Nanobody design against ribosomal silencing factor RsfS

This site asks a binder to cover exposed aromatic and aliphatic side chains while accommodating the charges and backbone groups around them. Burying greasy surface is generally favorable, but any polar group that loses its water needs a new partner. The target is RsfS from Pyramidobacter, and the binder is a nanobody (VHH). All structures and outcomes here are computed predictions, judged at the interface rather than measured.

Target: MNENTHKIQEELVSALLDKRALDVLSMDVGAVTPLADGFIVASGNSDVHMSALVNAVTDCLDRLRADYRVEGAMSSQWTLIDAGDLVIHIFSVKAREFYKVERLWGDVPVQRYESRD

Starting nanobody: QVQLVETGGGLVQPGGSLRLSCTASGYSIDNYYMNWVRQAPGKGLEWLSGLNEDGDLTYYVDSVKGRFTISRDNAKNTLYLQMNSLQPDDTAVYFCAREEVSGLGSLMDYWGQGTQVTVSS

Structure prediction before any mutation:
């Protein structure tokens, strides 16, 4: 993962933590898939909270002039923001536990982040 | 030839119970996430419940939690939805759907024809 991508990841994680995202982690996946260098995974506790997290991510990417697409099923349970080298996953708490996407990628480097007061 | 066939729908009185079955052919249901989705008259699709590949993780939408139970029988390649305490608002066509899950999202790629459930006095 190059230095610019690391910087963007740090800013996105900070934006999510400032909005009190739950269970925030990053995964370094570049060695196991060509689709991205990193995943950021976070949970929201309500539809309104999840929307705020999505907006925090897209506002941060807009400020950084990064290209992205917001994708997801019709369900409000899982929103995906594809920023190229980084893919951000926003789940409801229930969908996070059901899908357990961190389990799908095996033994990649993972960093977990502390919730903010 | 992946195929999903729902059975077990029908007319039931409020407070009643019904069990839906979804028999899969062309694949083994324990290799995919499996789901129940319904569509009430004039409304969109509502994801009700899901079961992961290993059968150890479940999803339930709040409106059915505690009343509906998803389960499966791998030997019969069949998914079930036990529906208790049915109310008129549960009236809908009920579908089972196979879901392919990846790190880039998910897709419900195969659906059954649906089975009608009608809850009426």
């Amino acid at each position: 993962m190059n230095e610019n991508t690391h910087k963007i990841q740090e800013e996105l994680v900070s934006a999510l933590l400032d909005k009190r995202a739950l269970d925030v982690l990053s995964m370094d996946v570049g060695a196991v898939t060509p689709l991205a260098d990193g995943f950021i995974v976070a949970s929201g506790n309500s539809d309104v909270h999840m929307s705020a997290l999505v907006n925090a991510v897209t506002d941060c990417l807009d400020r950084l002039r990064a290209d992205y697409r917001v994708e997801g099923a019709m369900s409000s349970q899982w929103t995906l923001i594809d920023a190229g080298d980084l893919v951000i996953h926003i789940f409801s708490v229930k969908a996070r536990e059901f899908y357990k996407v961190e389990r799908l990628w095996g033994d990649v480097p993972v960093q977990r982040y502390e919730s903010r007061d | 030839q992946v195929q999903l066939v729902e059975t077990g729908g029908g007319l039931v009185q409020p407070g009643g119970s019904l069990r839906l079955s979804c028999t899969a052919s062309g694949y083994s249901i324990d290799n995919y996430y499996m789901n129940w989705v319904r569509q009430a008259p004039g409304k969109g699709l509502e994801w009700l419940s899901g079961l992961n590949e290993d059968g150890d993780l479940t999803y339930y939408v709040d409106s059915v939690k505690g009343r509906f139970t998803i389960s499966r029988d791998n030997a019969k390649n069949t998914l079930y939805l036990q529906m208790n305490s049915l109310q008129p608002d549960d009236t809908a066509v009920y579908f089972c759907a196979r879901e392919e899950v990846s790190g880039l999202g998910s897709l419900m790629d195969y659906w059954g024809q649906g089975t009608q459930v009608t809850v009426s006095s």

Numbering is sequential along each chain, with no antibody scheme. Initially, binder Y33, W47, L57 and Y59 gather around target F98, while CDR3 reaches target L35, W78, V87 and Y99. Each design is built on the current lead and compared with it.

Design 1. T58->F/G103->M is predicted to strengthen binding and becomes the current lead. In CDR3, glycine offers only a backbone hydrogen bond to target H89. Methionine keeps that bond and adds packing against target T33, F39 and W105. Position 58 in CDR2 only grazes target F98 with either side chain. Covering the hydrophobic patch is the likelier source of the gain, though the two replacements are not separated.

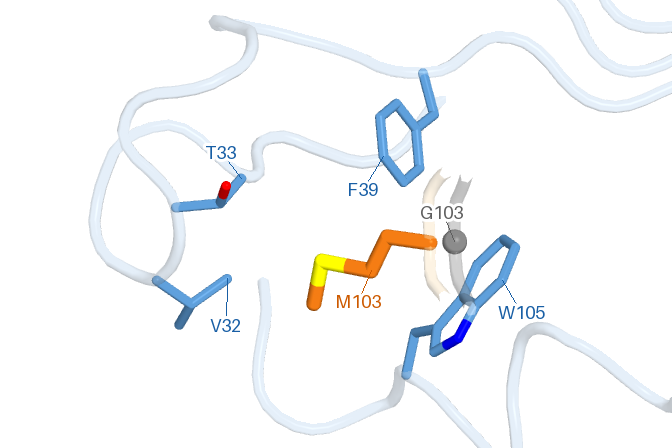
G103->M beside target T33, F39 and W105, with the old side chain gray, the new one orange and target residues blue. In every panel, a dashed line is a polar contact in that particular model; the description keeps to bonds found in a majority of the models.

Design 2. For N52->D, the computed outcome is a large loss. This CDR2 asparagine lies at the fringe of target F98 and R103, and the aspartate variant cannot be placed reliably on the target. An acid near arginine looks attractive, but desolvating a charge beside an aromatic ring may cost too much.

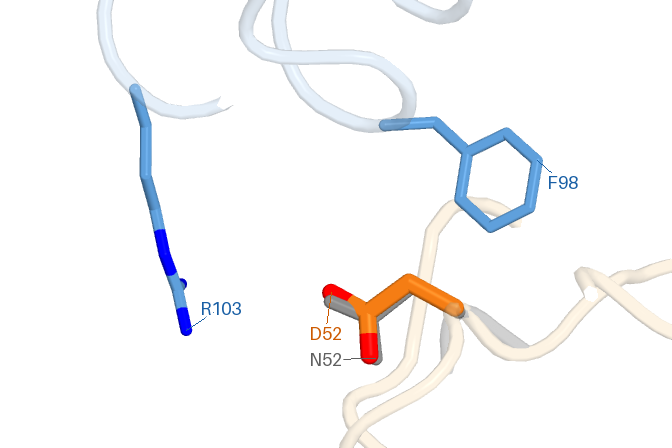
N52->D near target F98 and R103, with the variant laid onto the earlier design's pose.

Design 3. Carrying Y59->L, the binder is expected to attach more firmly, and this becomes the current lead. The CDR2 tyrosine rests against target K94 and F98, while leucine also reaches Q77 and A95. Binder Y33 gains a hydrogen bond to the target F98 backbone, and binder L57 meets target E97. The smaller side chain may let this face settle better, even though binder W47 loses contact with target Q77, F98 and Y99, and binder K65 approaches the like charge of target K94.

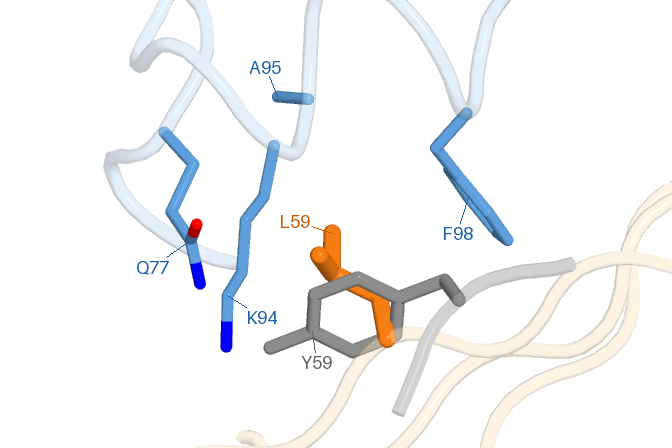
Y59->L with target Q77, K94, A95 and F98.

Design 4. In the screen, G50->V/M103->F is predicted to weaken binding greatly. Valine in CDR2 presses on target F98, which glycine hardly reaches. In CDR3, phenylalanine leaves methionine's patch for the target's W78, V101 and L104. The pose shifts, and despite new contacts with target R69 and E71, binder Y33 loses its hydrogen bonds to the target backbone. Added bulk at either position could be responsible.

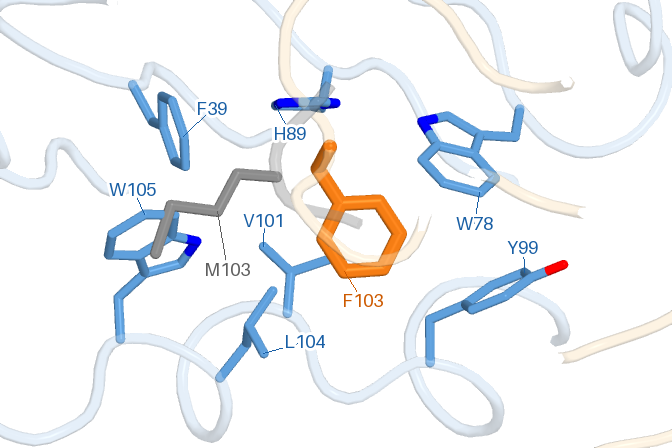
M103->F with target F39, W78, V101, L104 and W105.

Design 5. Against the current lead, S106->A is a predicted loss. The CDR3 serine only brushes target A73 and W78, whereas alanine sits against W78. That looks harmless, so the contacts do not explain the result.

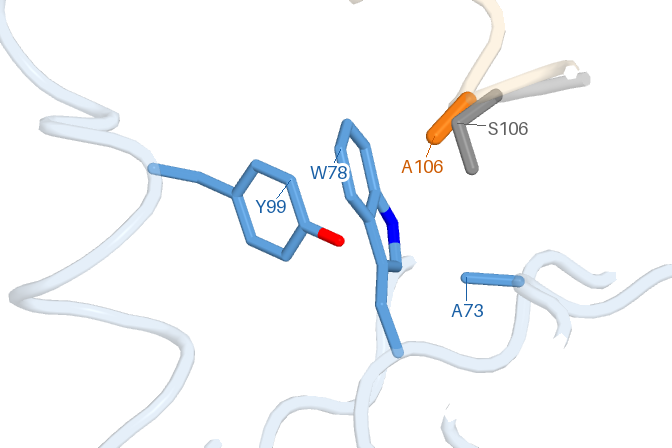
S106->A near target A73, W78 and Y99.

Design 6. With L59->Y/E99->D, the binder is expected to hold less firmly. Tyrosine restores the earlier contacts of binder W47 but gives up its own position's packing with target Q77 and A95. In CDR3, the shorter aspartate keeps glutamate's hydrogen bond to target Y99 but no longer lies against it. Framework V37 and L45 also lose target M74. Either replacement could account for the decline.

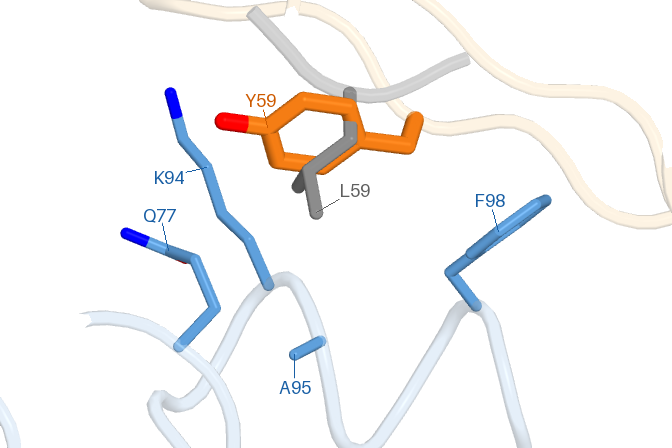
L59->Y with target Q77, K94, A95 and F98.

Design 7. G50->P is predicted to weaken binding sharply. Glycine makes only marginal contact with target F98, and the proline variant yields no trustworthy complex. Proline restricts the backbone and removes an amide hydrogen, so it may distort the start of CDR2.

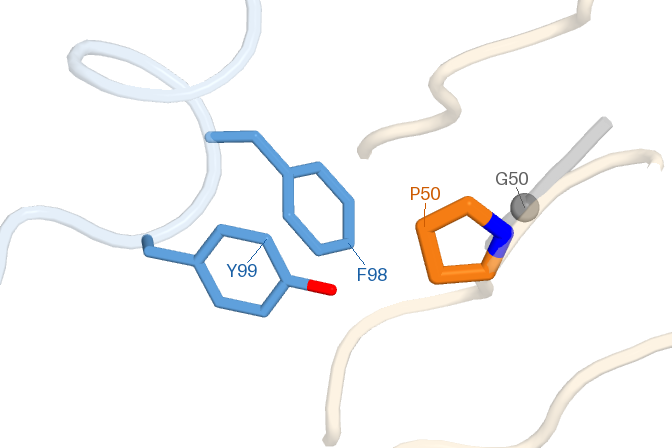
G50->P near target F98 and Y99.

Design 8. The modelled result of Y33->G/L57->W is a large loss. Y33 in CDR1 covers target F98 and Y99 and hydrogen bonds to their backbone, while L57 in CDR2 lies against target E97 and F98. The variant has no dependable pose. Stripping one side chain could leave a gap and enlarging the other could cause crowding, but their effects cannot be told apart.

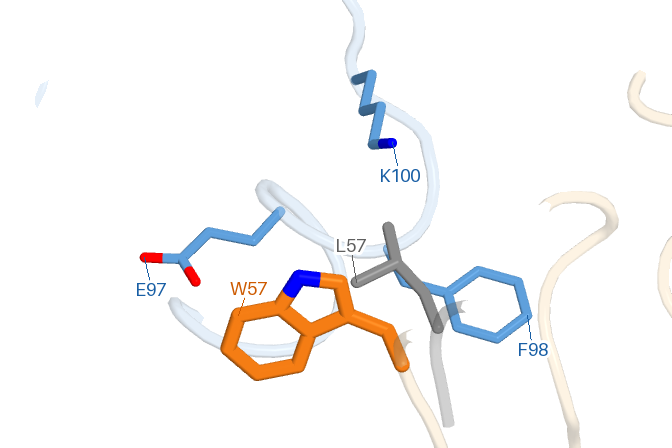
L57->W beside target E97, F98 and K100.

Design 9. Carrying L51->F/S106->Y, the binder is expected to attach much less firmly. Position 51 in CDR2 stays peripheral to target F98. The CDR3 tyrosine reaches further than serine, contacting target G72, A73 and W78 and hydrogen bonding to the backbone of the first two. Binder D54 gains a salt bridge to target R103, while binder Y33 loses its bond to target F98. The added contacts may conceal strain from either ring.

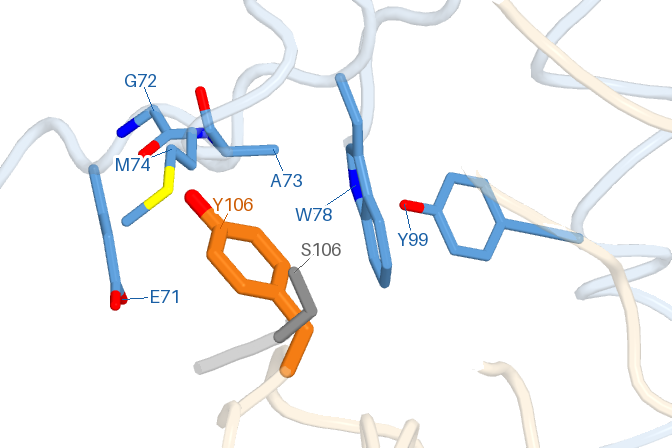
S106->Y with target G72, A73 and W78.

Design 10. M103->R is predicted to weaken binding. Arginine retains methionine's packing with target F39 and W105, loses T33, and adds a hydrogen bond to the target L104 backbone and a salt bridge to target D107. These polar gains may not repay the cost of bringing a charge onto a greasy patch.

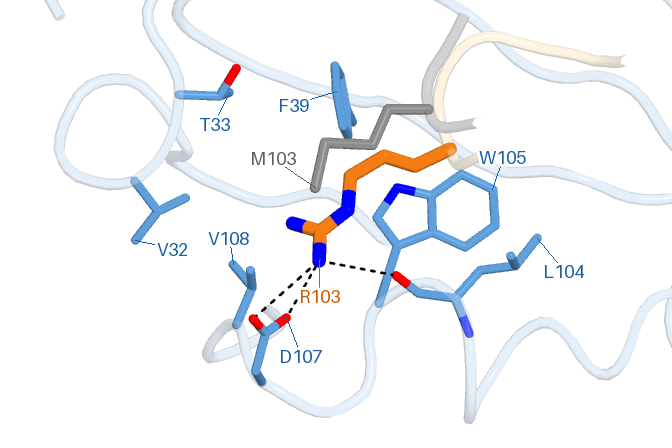
M103->R among target T33, F39, L104, W105 and D107.

Design 11. For Y33->V, the computed outcome is a gain, giving a new current lead. Valine still contacts target F98 and Y99 but cannot make tyrosine's side-chain hydrogen bonds. Binder N52 now bonds to the target F98 backbone, and binder D54 pairs with target R103. A compact CDR1 residue plausibly lets CDR2 take over the polar work.

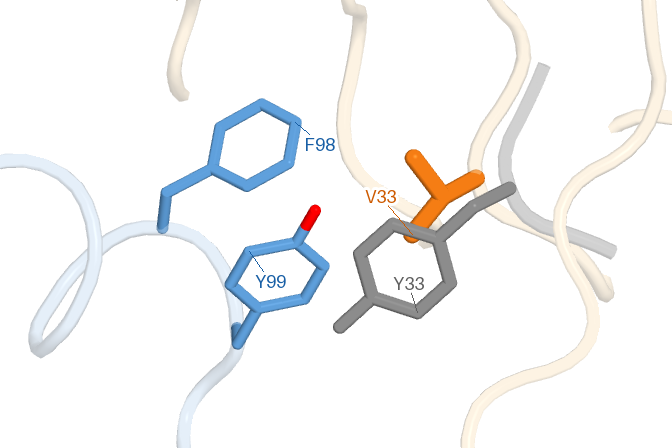
Y33->V against target F98 and Y99.

Design 12. With L59->Y, the binder is expected to hold far less firmly. Tyrosine keeps leucine's contacts with target K94, A95 and F98, adds Q77, and hydrogen bonds to target S92 and the A95 backbone. Those contacts do not explain the loss, but it agrees with design 3 and suggests that the ring fits this space poorly.

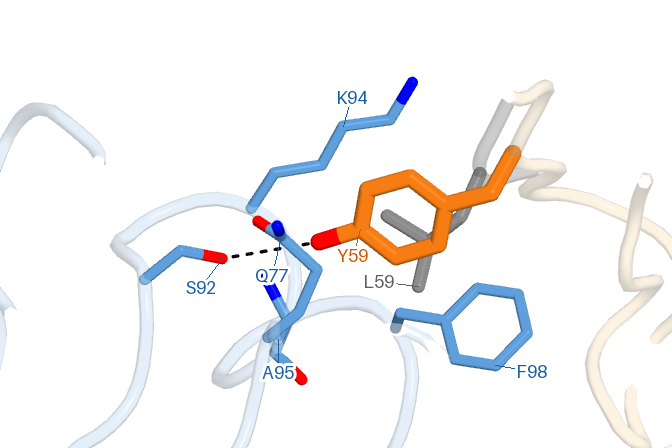
L59->Y with target Q77, S92, K94, A95 and F98.

Design 13. M103->R, now alongside binder V33, is predicted to leave binding about unchanged, so methionine stays. Arginine keeps the contacts with target F39 and W105 and the backbone bond to H89. It trades target T33 for packing and a hydrogen bond at target L104. Compared with design 10, this suggests that arginine's cost depends on the rest of the interface.

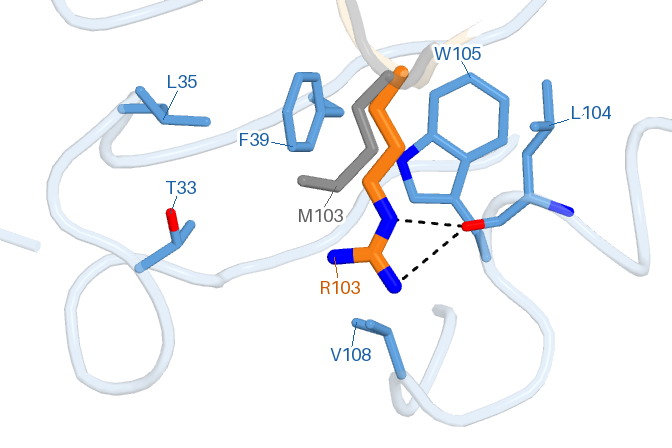
M103->R among target T33, F39, L104 and W105.

Design 14. The predicted outcome of V101->Q/L104->W is a wash, and neither is kept. In CDR3, glutamine touches the target's W78, Y99 and L104 just as valine does. Tryptophan retains leucine's contacts with target L35, F39 and V87 and extends to T33 and A36. Both positions seem tolerant, although opposing effects could be cancelling.

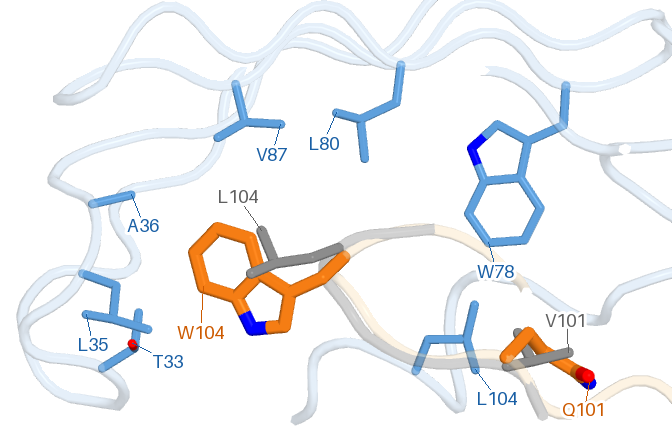
V101->Q/L104->W with target T33, L35, A36, W78, V87 and L104.

Design 15. Carrying L51->F/N52->V, the binder is expected to attach less firmly. Position 51 again scarcely meets target F98. Valine keeps asparagine's packing on that residue but loses the hydrogen bond to its backbone. Binder D54 also loses its salt bridges to target K100 and R103, and binder V33 loses target Y99. A disrupted polar network is a reasonable explanation, though L51->F may contribute.

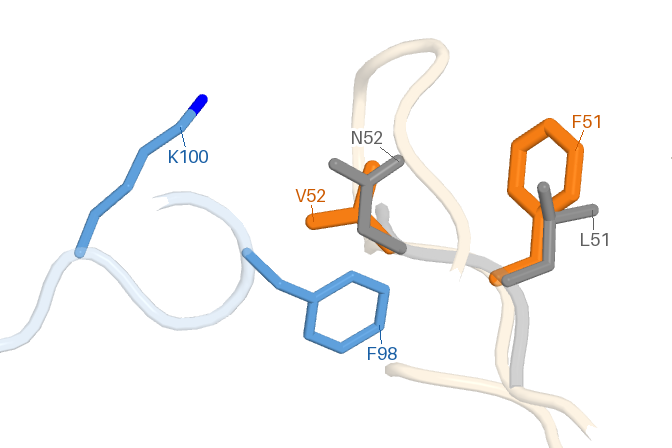
L51->F/N52->V near target F98 and K100.

Design 16. L59->I is predicted to weaken binding. Isoleucine retains leucine's contacts with target K94, A95 and F98 and adds Q77, but binder M103 loses its backbone bond to target H89. Branching closer to the backbone may nudge the binder enough to affect CDR3.

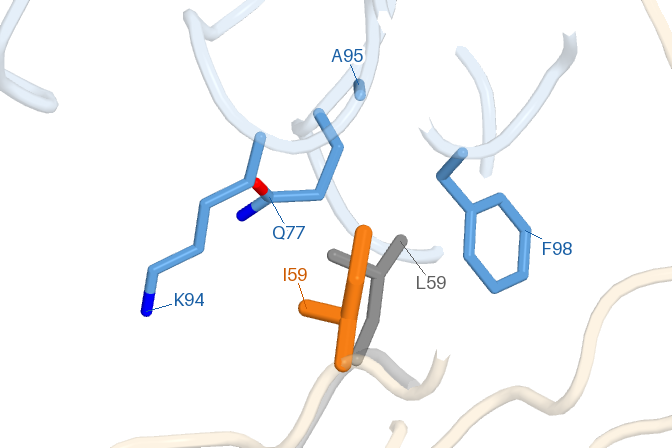
L59->I with target Q77, K94, A95 and F98.

The best overall is design 11, which carries Y33->V/T58->F/Y59->L/G103->M. It is predicted to bind far better than the start, with a confidently modelled interface.

Final nanobody: QVQLVETGGGLVQPGGSLRLSCTASGYSIDNYVMNWVRQAPGKGLEWLSGLNEDGDLFLYVDSVKGRFTISRDNAKNTLYLQMNSLQPDDTAVYFCAREEVSMLGSLMDYWGQGTQVTVSS

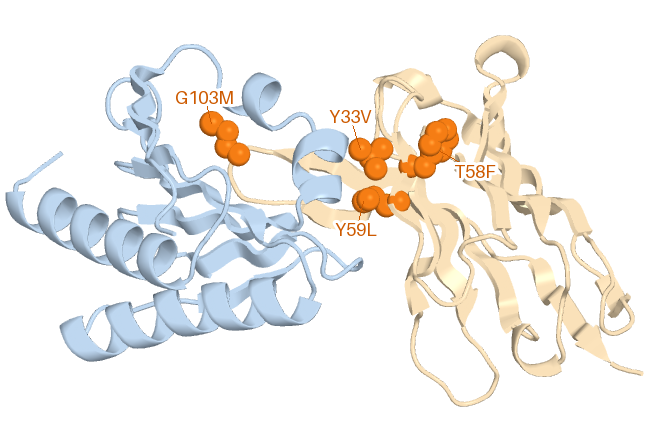
The final complex, with the target pale blue, the binder pale orange and side chains that differ from the start as orange spheres.

The predictions favor compact hydrophobic side chains around target F98 and Y99: valine at binder position 33 and leucine at 59, supported by L57. Beside them, binder N52 bonds to the target backbone, binder E99 bonds to target Y99, and binder D54 and D56 meet the basic edge formed by target K100 and R103.

In CDR3, they favor a flexible hydrophobe such as methionine at 103 to cover target T33, F39 and W105, with arginine at best a tie. Binder V101 and L104 extend the nonpolar cover, and framework residues surround target M74.

They disfavor tyrosine or isoleucine at binder 59, aspartate at 52, proline at 50 and alanine at 106. Extra bulk at 50, 51, 57 or 106 and phenylalanine at 103 are also suspect, though that evidence comes from paired replacements. On this surface, additional contacts alone are a poor guide to predicted binding.